Fitting a minibinder to a pRiA4b Orf3-like protein

The surface this binder covers is built largely from loops, with short stretches of strand and helix. It is rich in acidic side chains, with histidines, a tryptophan and other hydrophobic residues among them. It belongs to a plasmid pRiA4b Orf3-like domain-containing protein from Oxalobacteraceae.

Target sequence: MCIVFLSWREKVMSGIFTLSIECVGGRYLKAPYQFVIEAPVELTLGDLASRILEMVDFDGDHLDEFYLANGLRGKRTWFTPDGEWDEDDAHVMDLQLSVVFPLPKHKMLYYFYDVGASWCFQISKRGKETKSQPEIDYPCIVSETGVKPKEFGDGEDWD

The starting design, a helical minibinder of 74 residues: QRRRRARRRVKRIIRRFYRKMLQYDADDYDDYFDDLYYELYNYYGETDEELIAFIKRLLIEMLLELFLRRAQRQ

Predicted complex (target, then binder):
Amino acid sequence: MCIVFLSWREKVMSGIFTLSIECVGGRYLKAPYQFVIEAPVELTLGDLASRILEMVDFDGDHLDEFYLANGLRGKRTWFTPDGEWDEDDAHVMDLQLSVVFPLPKHKMLYYFYDVGASWCFQISKRGKETKSQPEIDYPCIVSETGVKPKEFGDGEDWD
Amino acid sequence: QRRRRARRRVKRIIRRFYRKMLQYDADDYDDYFDDLYYELYNYYGETDEELIAFIKRLLIEMLLELFLRRAQRQ
């Protein structure tokens, strides 16, 4: 009993962010689509990108990026850490959620995938950081609403 | 899967060079593009023709993205 209880306590305990991810653009987007993910605050943006693409079943065969903007059509800006940024080793995809949030005032976070199809997802943090639960594997999908977009529309031969 | 992991690594390398090219003068793009291509080719290219084709496609996407970025900054 005591050994099991101490072992459970020693497995503590990432902070968890709840993120809402909405598909807000794409050549073949036909219907509203959104999901909610609970993720460790240490998750990188690159890991989040992989999870978004897995969730919508996109192949991942195109360039992608994260950016900040005032809205979907706003001027895109990059993360710049406070002070001097040495870009040799830093990459946006390696930033952790705990560094990314809170976002700058009036900025929203976007994930852009495939310049041809212009798939775009808006990422919002909901609520305050929570504690991880030991029986849950993070990141986890909390909810999904709408119709998953199809990366290539109706057919693969349509150019 | 091993192919998906290799492709993710290629994307990370290309994104890193894309970020560097945004910081540099446009006159130097050809030199950086050649260096990037040979780095990827020498590391990945001789053993997987599909991976070589993927790398070439992504390099073209990168150039398109750089062009669109400069057009937006006018």

All structures and effects described here come from computation, not from experiment. Each step mutates the best design so far and is compared with it. Mutated residues always belong to the binder.

Step 1. What do R7→Q and L58→I do? R7, in helix 1, forms a salt bridge with target D61, and L58, in helix 3, rests on target H62 and L63.

Prediction: The pair is deleterious, and the model cannot place the binder reliably. Losing the charge pair could be responsible, as could putting a β-branched side chain in the helix.

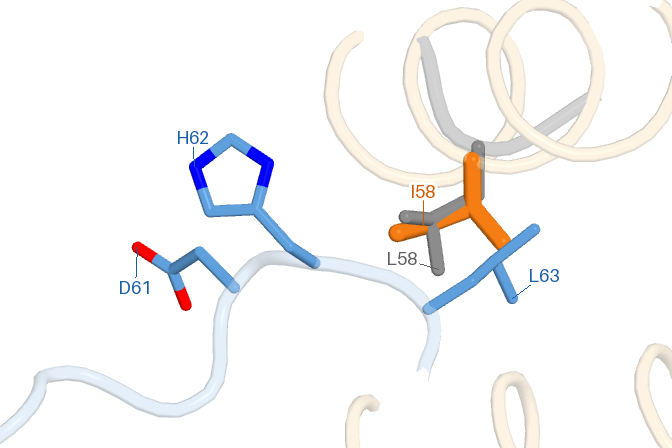
L58→I overlaid on the earlier pose near target D61, H62 and L63, with the old side chain gray, the new one orange and target residues blue. The close-ups each come from a single predicted structure, whose polar contacts are dashed; the text counts only contacts that most of the models share.

Step 2. How about K20→S and Q23→R? K20 only grazes target D88, and Q23 grazes target W85.

Prediction: This variant is less likely to bind, by the model, and its position is uncertain. Such faint contacts do not explain why.

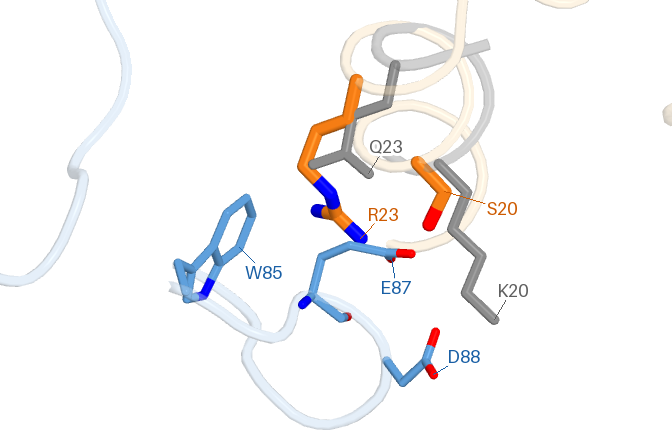
K20→S and Q23→R overlaid on the earlier pose near target W85, E87 and D88.

Step 3. What follows from K11→H and R15→S? Both original residues form salt bridges with target D64. K11 also hydrogen-bonds to the target backbone at G60 and H62, while R15 lies against target M93.

Prediction: Together they destabilize the complex, leaving no dependable pose. Removing both positive charges from around target D64 is a likely cause.

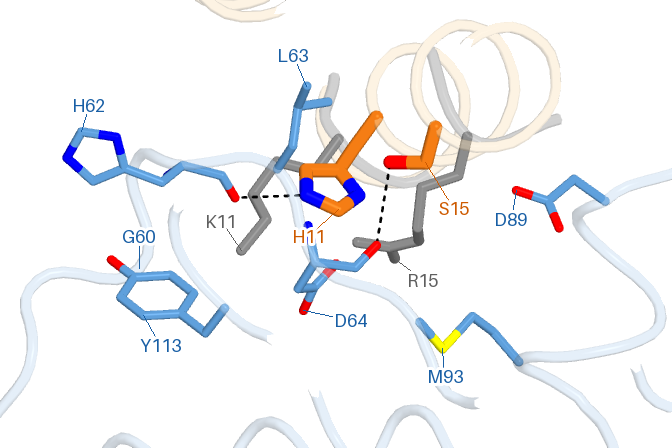
K11→H and R15→S with target G60, H62, D64 and M93.

Step 4. What if K11→R comes with F54→Y, L58→F and L68→F? K11 holds target G60, H62 and D64, F54 and L58 cover target D61 to L63, and L68 brushes target V115.

Prediction: The set is harmful, and no clear binding mode emerges. Every replacement is larger, so crowding is plausible.

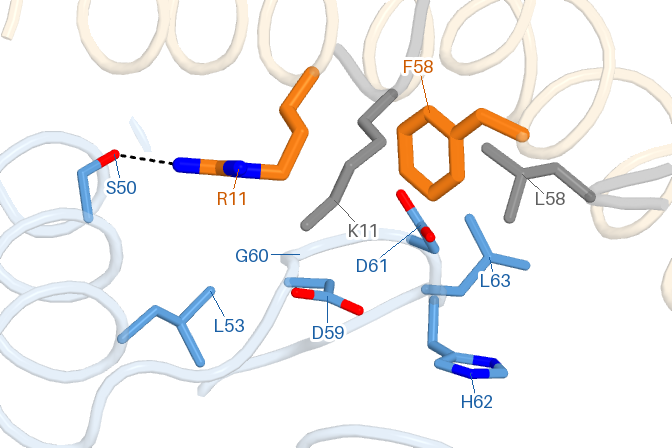
K11→R and L58→F beside target residues D59 to L63.

Step 5. How do R4→S, Q23→R, L58→H and L68→V fare? R4 has no lasting contact, Q23 and L68 skim target W85 and V115 respectively, and L58 sits on target H62 and L63.

Prediction: Binding becomes less likely, by the model, with no trustworthy pose. Histidine may fit poorly where leucine sat, though the other mutations could contribute.

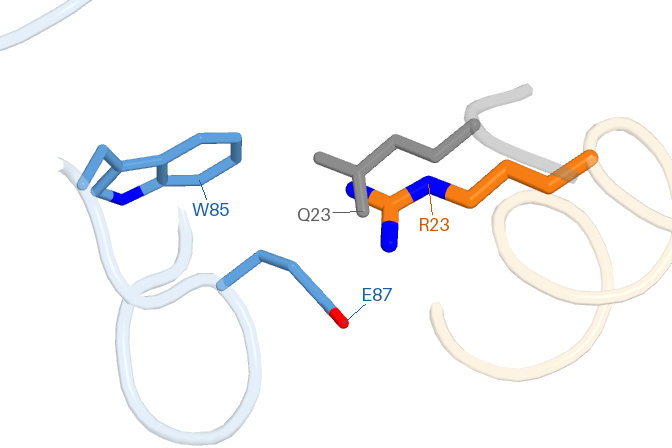
Q23→R overlaid on the earlier pose near target W85 and E87.

Step 6. What happens with F54→N and R69→M? F54 leans on target D61, and R69 on target W78.

Prediction: The pair is neutral, so the starting design stays. The binder adopts a different pose, with N54 making no steady contact and M69 meeting target L63, E65 and V115. New packing may offset what is lost.

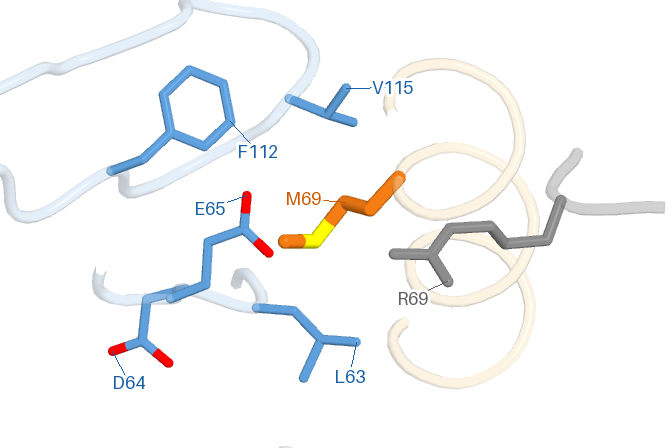
R69→M near target L63, E65 and V115, with the old binder overlaid on the new pose.

Step 7. What about L58→M and E65→M? L58 contacts target H62 and L63, and the binder's E65 forms a salt bridge with target R76.

Prediction: These mutations greatly stabilize the complex, and both are kept. M58 retains leucine's partners, while M65 settles against target L63, E65 and V115. The binder's K11 and E61 gain packing on target L63 and V115 respectively. Replacing an acid with a flexible hydrophobic chain probably suits a greasy patch bordered by acids, but neither mutation is tested alone.

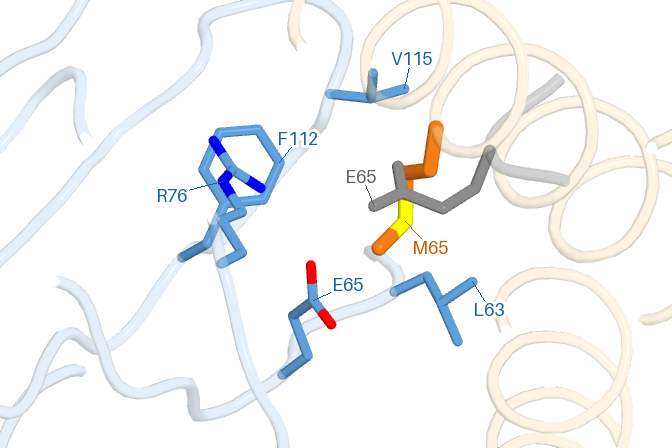
The binder's E65→M with target L63, E65, R76 and V115.

Step 8. Where do Q23→F and E61→M lead? Q23 now just reaches target G83. E61 hydrogen-bonds to target H62 and the backbone of target L63, and packs against both and target V115, though it lies near the like-charged target D114.

Prediction: The pair is strongly deleterious, and the model finds no convincing pose. Methionine cannot reproduce glutamate's hydrogen bonds, which may outweigh any relief from repulsion.

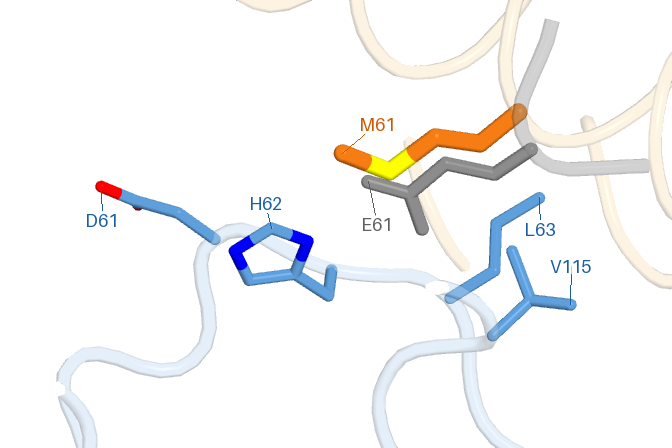
E61→M with target D61, H62, L63 and V115.

Step 9. What is the effect of K20→E, Y24→M, E61→K and Q72→F? E61 bonds to target H62 and L63 near target D114. K20 and Q72 lightly touch target W85 and R76 respectively, and Y24, in a loop, has no regular partner.

Prediction: The design is far less likely to bind, by the model, and cannot be placed with confidence. Lysine might attract target D114, but it cannot accept hydrogen bonds as glutamate does, a possible cause among these changes.

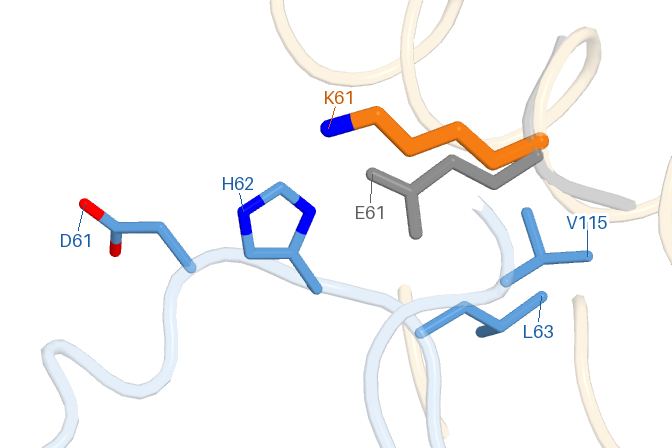
E61→K overlaid on the earlier pose near target H62, L63 and V115.

Step 10. And K20→R with E61→M? K20 sits at the fringe of target W85, while E61 engages target H62, L63 and V115.

Prediction: This is very harmful, again without a reliable pose. Since K20→R is conservative and all three large setbacks replace E61, that glutamate looks important.

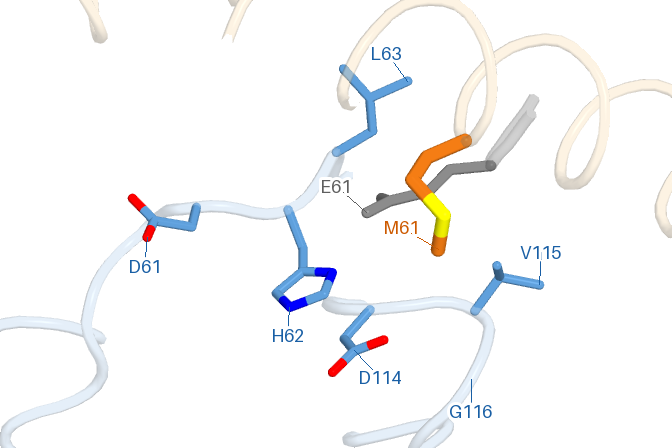
E61→M with target H62, L63, D114 and V115.

Step 11. What comes of R19→Q and M58→K? R19 now lies on target W78, and M58 on target H62 and L63.

Prediction: The combination destabilizes the complex. Q19 touches target V92, and K58 keeps methionine's partners while adding packing and a backbone hydrogen bond at target D61. However, the binder's K11 loses its salt bridge with target D64, which may cost more than the new contacts supply.

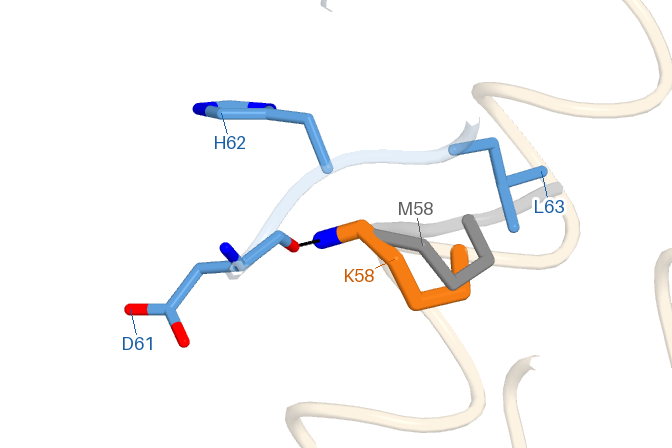
M58→K with target D61, H62 and L63.

Step 12. What if R19→Q is paired with R12→N? R19 contacts target W78, while R12 rests on target H91 and forms a salt bridge with target D94.

Prediction: This pair is beneficial and is carried forward. N12 makes no steady contact, but Q19 packs against target W85 and H91 and hydrogen-bonds to target H91 and the backbone of target V92. The binder's R15 and R16 also pick up target H91, and its M62 reaches target L63 as its K11 and E61 stop packing there. A closer polar fit around target H91 may explain the gain, although step 11 shows that Q19 does not guarantee one.

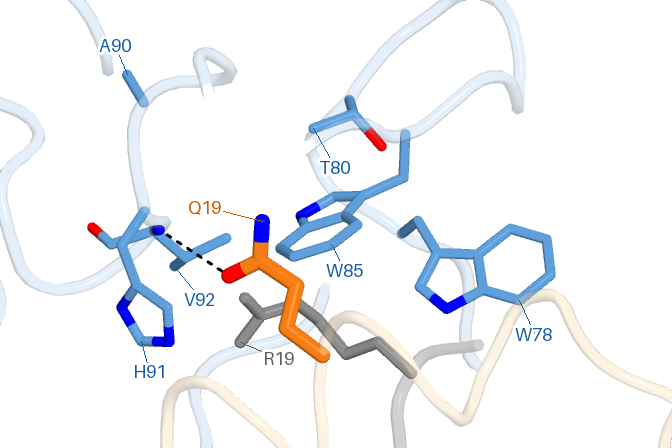
R19→Q with target W78, W85, H91 and V92.

Step 13. How does the design respond to L22→R, Q23→G, R57→Q and R69→A? L22 and Q23 lie against target W78, with Q23 also on target W85. R57 bonds to the backbone of target D61 and touches target H62. R69 now pairs with target E65 and sits against target R76.

Prediction: The set is helpful and gives a new best design so far. R22 stays on target W78 while adding a hydrogen bond to target T80 and a salt bridge with target D82, which G23 grazes and the binder's R73 also pairs with. Q57 keeps the backbone bond and adds a hydrogen bond to target H62, and A69 meets target W78. Arginine plausibly suits an aromatic ring beside an acid, but the credit belongs to the group.

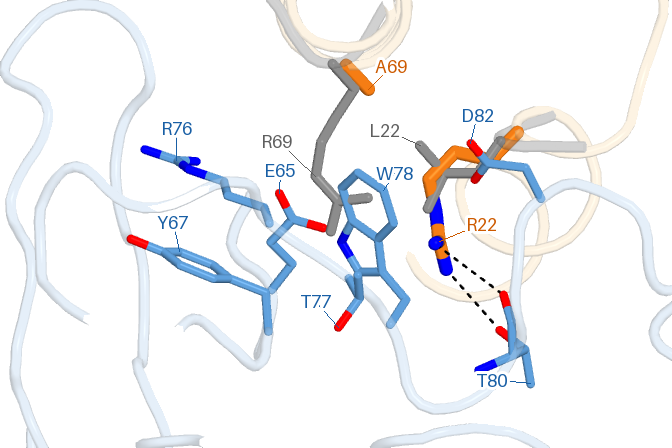
L22→R and R69→A with target E65, R76, W78, T80 and D82.

Step 14. What do the charge reversals R4→E and E50→K bring? Neither original residue has a steady partner on the target.

Prediction: They are neutral and are not kept. Both positions remain off the interface. At target D82, the binder's R22 gains packing while its R73 loses the salt bridge, suggesting that this bridge is dispensable.

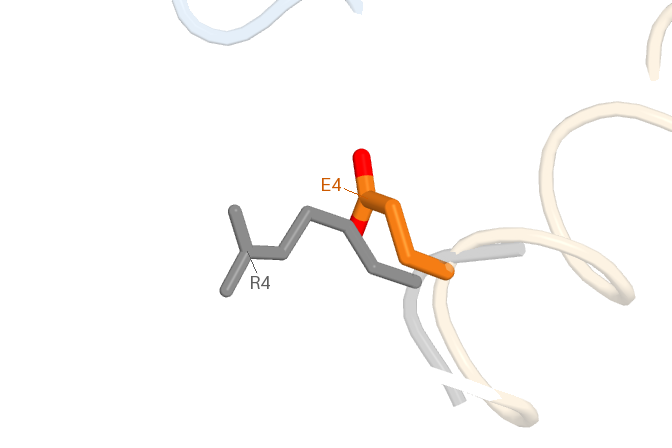
R4→E, with no target residue close enough to draw.

Step 15. How about I60→G and L64→Q in helix 3? I60 has no persistent target contact, and L64 touches target V115.

Prediction: The pair is harmless but is not adopted. G60 stays out of contact and Q64 still reaches target V115, so that contact may not require leucine.

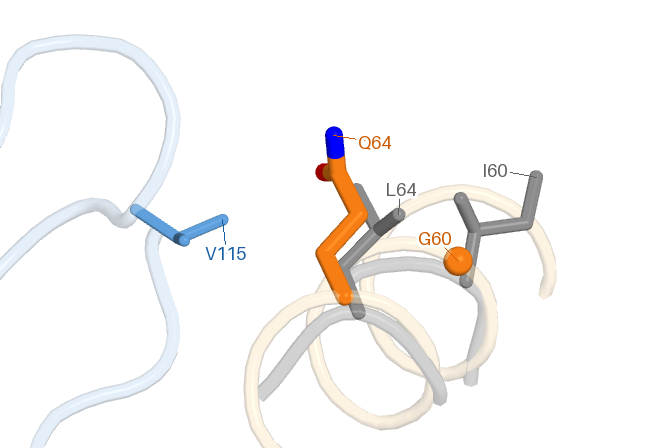
I60→G and L64→Q with target V115.

Step 16. What happens with I14→L, Q19→F, L68→F and A69→Q? I14 rests on target L63, L68 brushes target V115, and A69 meets target W78. Q19 contacts target T80 and hydrogen-bonds to target H91 and the target backbone at A90 and V92.

Prediction: These mutations are deleterious. F19 lies on target T80 and V92, F68 on target V115 and Q69 on target W78, but L14 hardly reaches target L63. Q19's hydrogen bonds disappear, as do the links from binder R15 to target H91 and binder R73 to target D82. Added bulk apparently fails to make up for these losses.

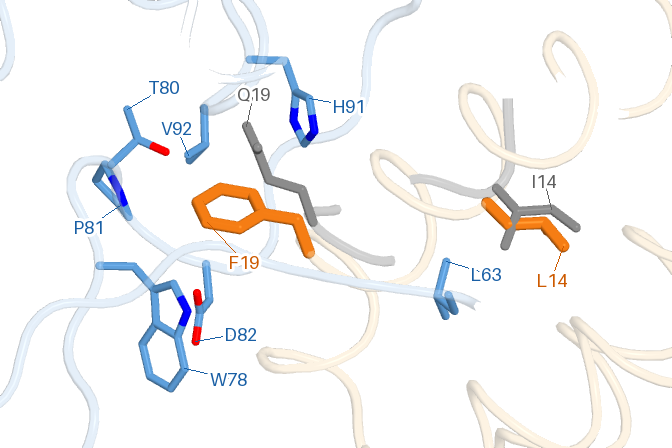
Q19→F and I14→L with target L63, T80, H91 and V92.

Step 17. Do R9→E in helix 1 and D31→A in helix 2 matter? Neither original residue consistently touches the target.

Prediction: The effect is neutral, presumably because the replacements also stay clear of the target. Neither is kept.

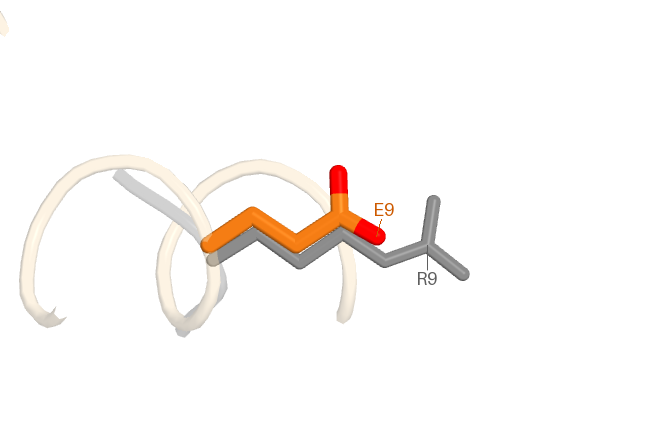
R9→E, with no target residue near enough to show.

The best design overall comes from step 13 and is far more likely to bind than the start, by the model. It carries R12→N, R19→Q, L22→R, Q23→G, R57→Q, L58→M, E65→M and R69→A.

Final sequence: QRRRRARRRVKNIIRRFYQKMRGYDADDYDDYFDDLYYELYNYYGETDEELIAFIKQMLIEMLLMLFLARAQRQ

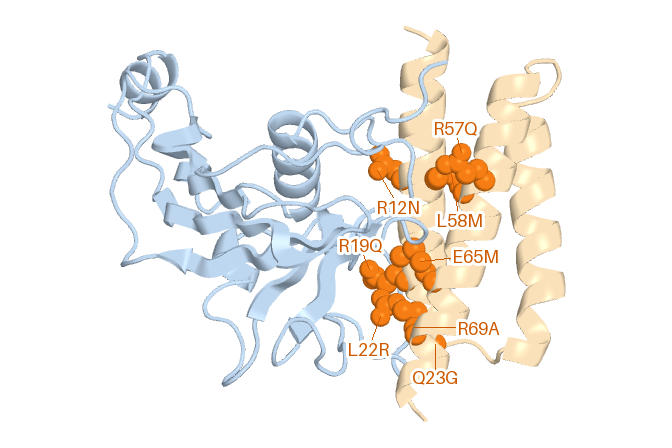
The final complex, with the target pale blue, the binder pale orange and side chains that differ from the start as orange spheres.

Along binder helix 1, the predictions favor positive side chains facing the target's acids: R7 at target D61, K11 and R15 at target D64, R16 at target D94, and R22 at target D82 and W78. Between them, they favor I14 against target L63 and a hydrogen-bonding glutamine at position 19 for the target's A90 to V92 stretch.

Along helix 3, they favor flexible hydrophobic methionines at 58 and 65 over the target's H62, L63 and V115 patch, with Q57 and especially E61 hydrogen-bonding to the target's D61 to L63 loop. They argue against replacing E61, stripping the charges from 11 and 15 together, or putting phenylalanine at 19, and every variant with isoleucine, phenylalanine, histidine or lysine at 58 fares worse. Because the mutations come in groups, each of these preferences is an inference.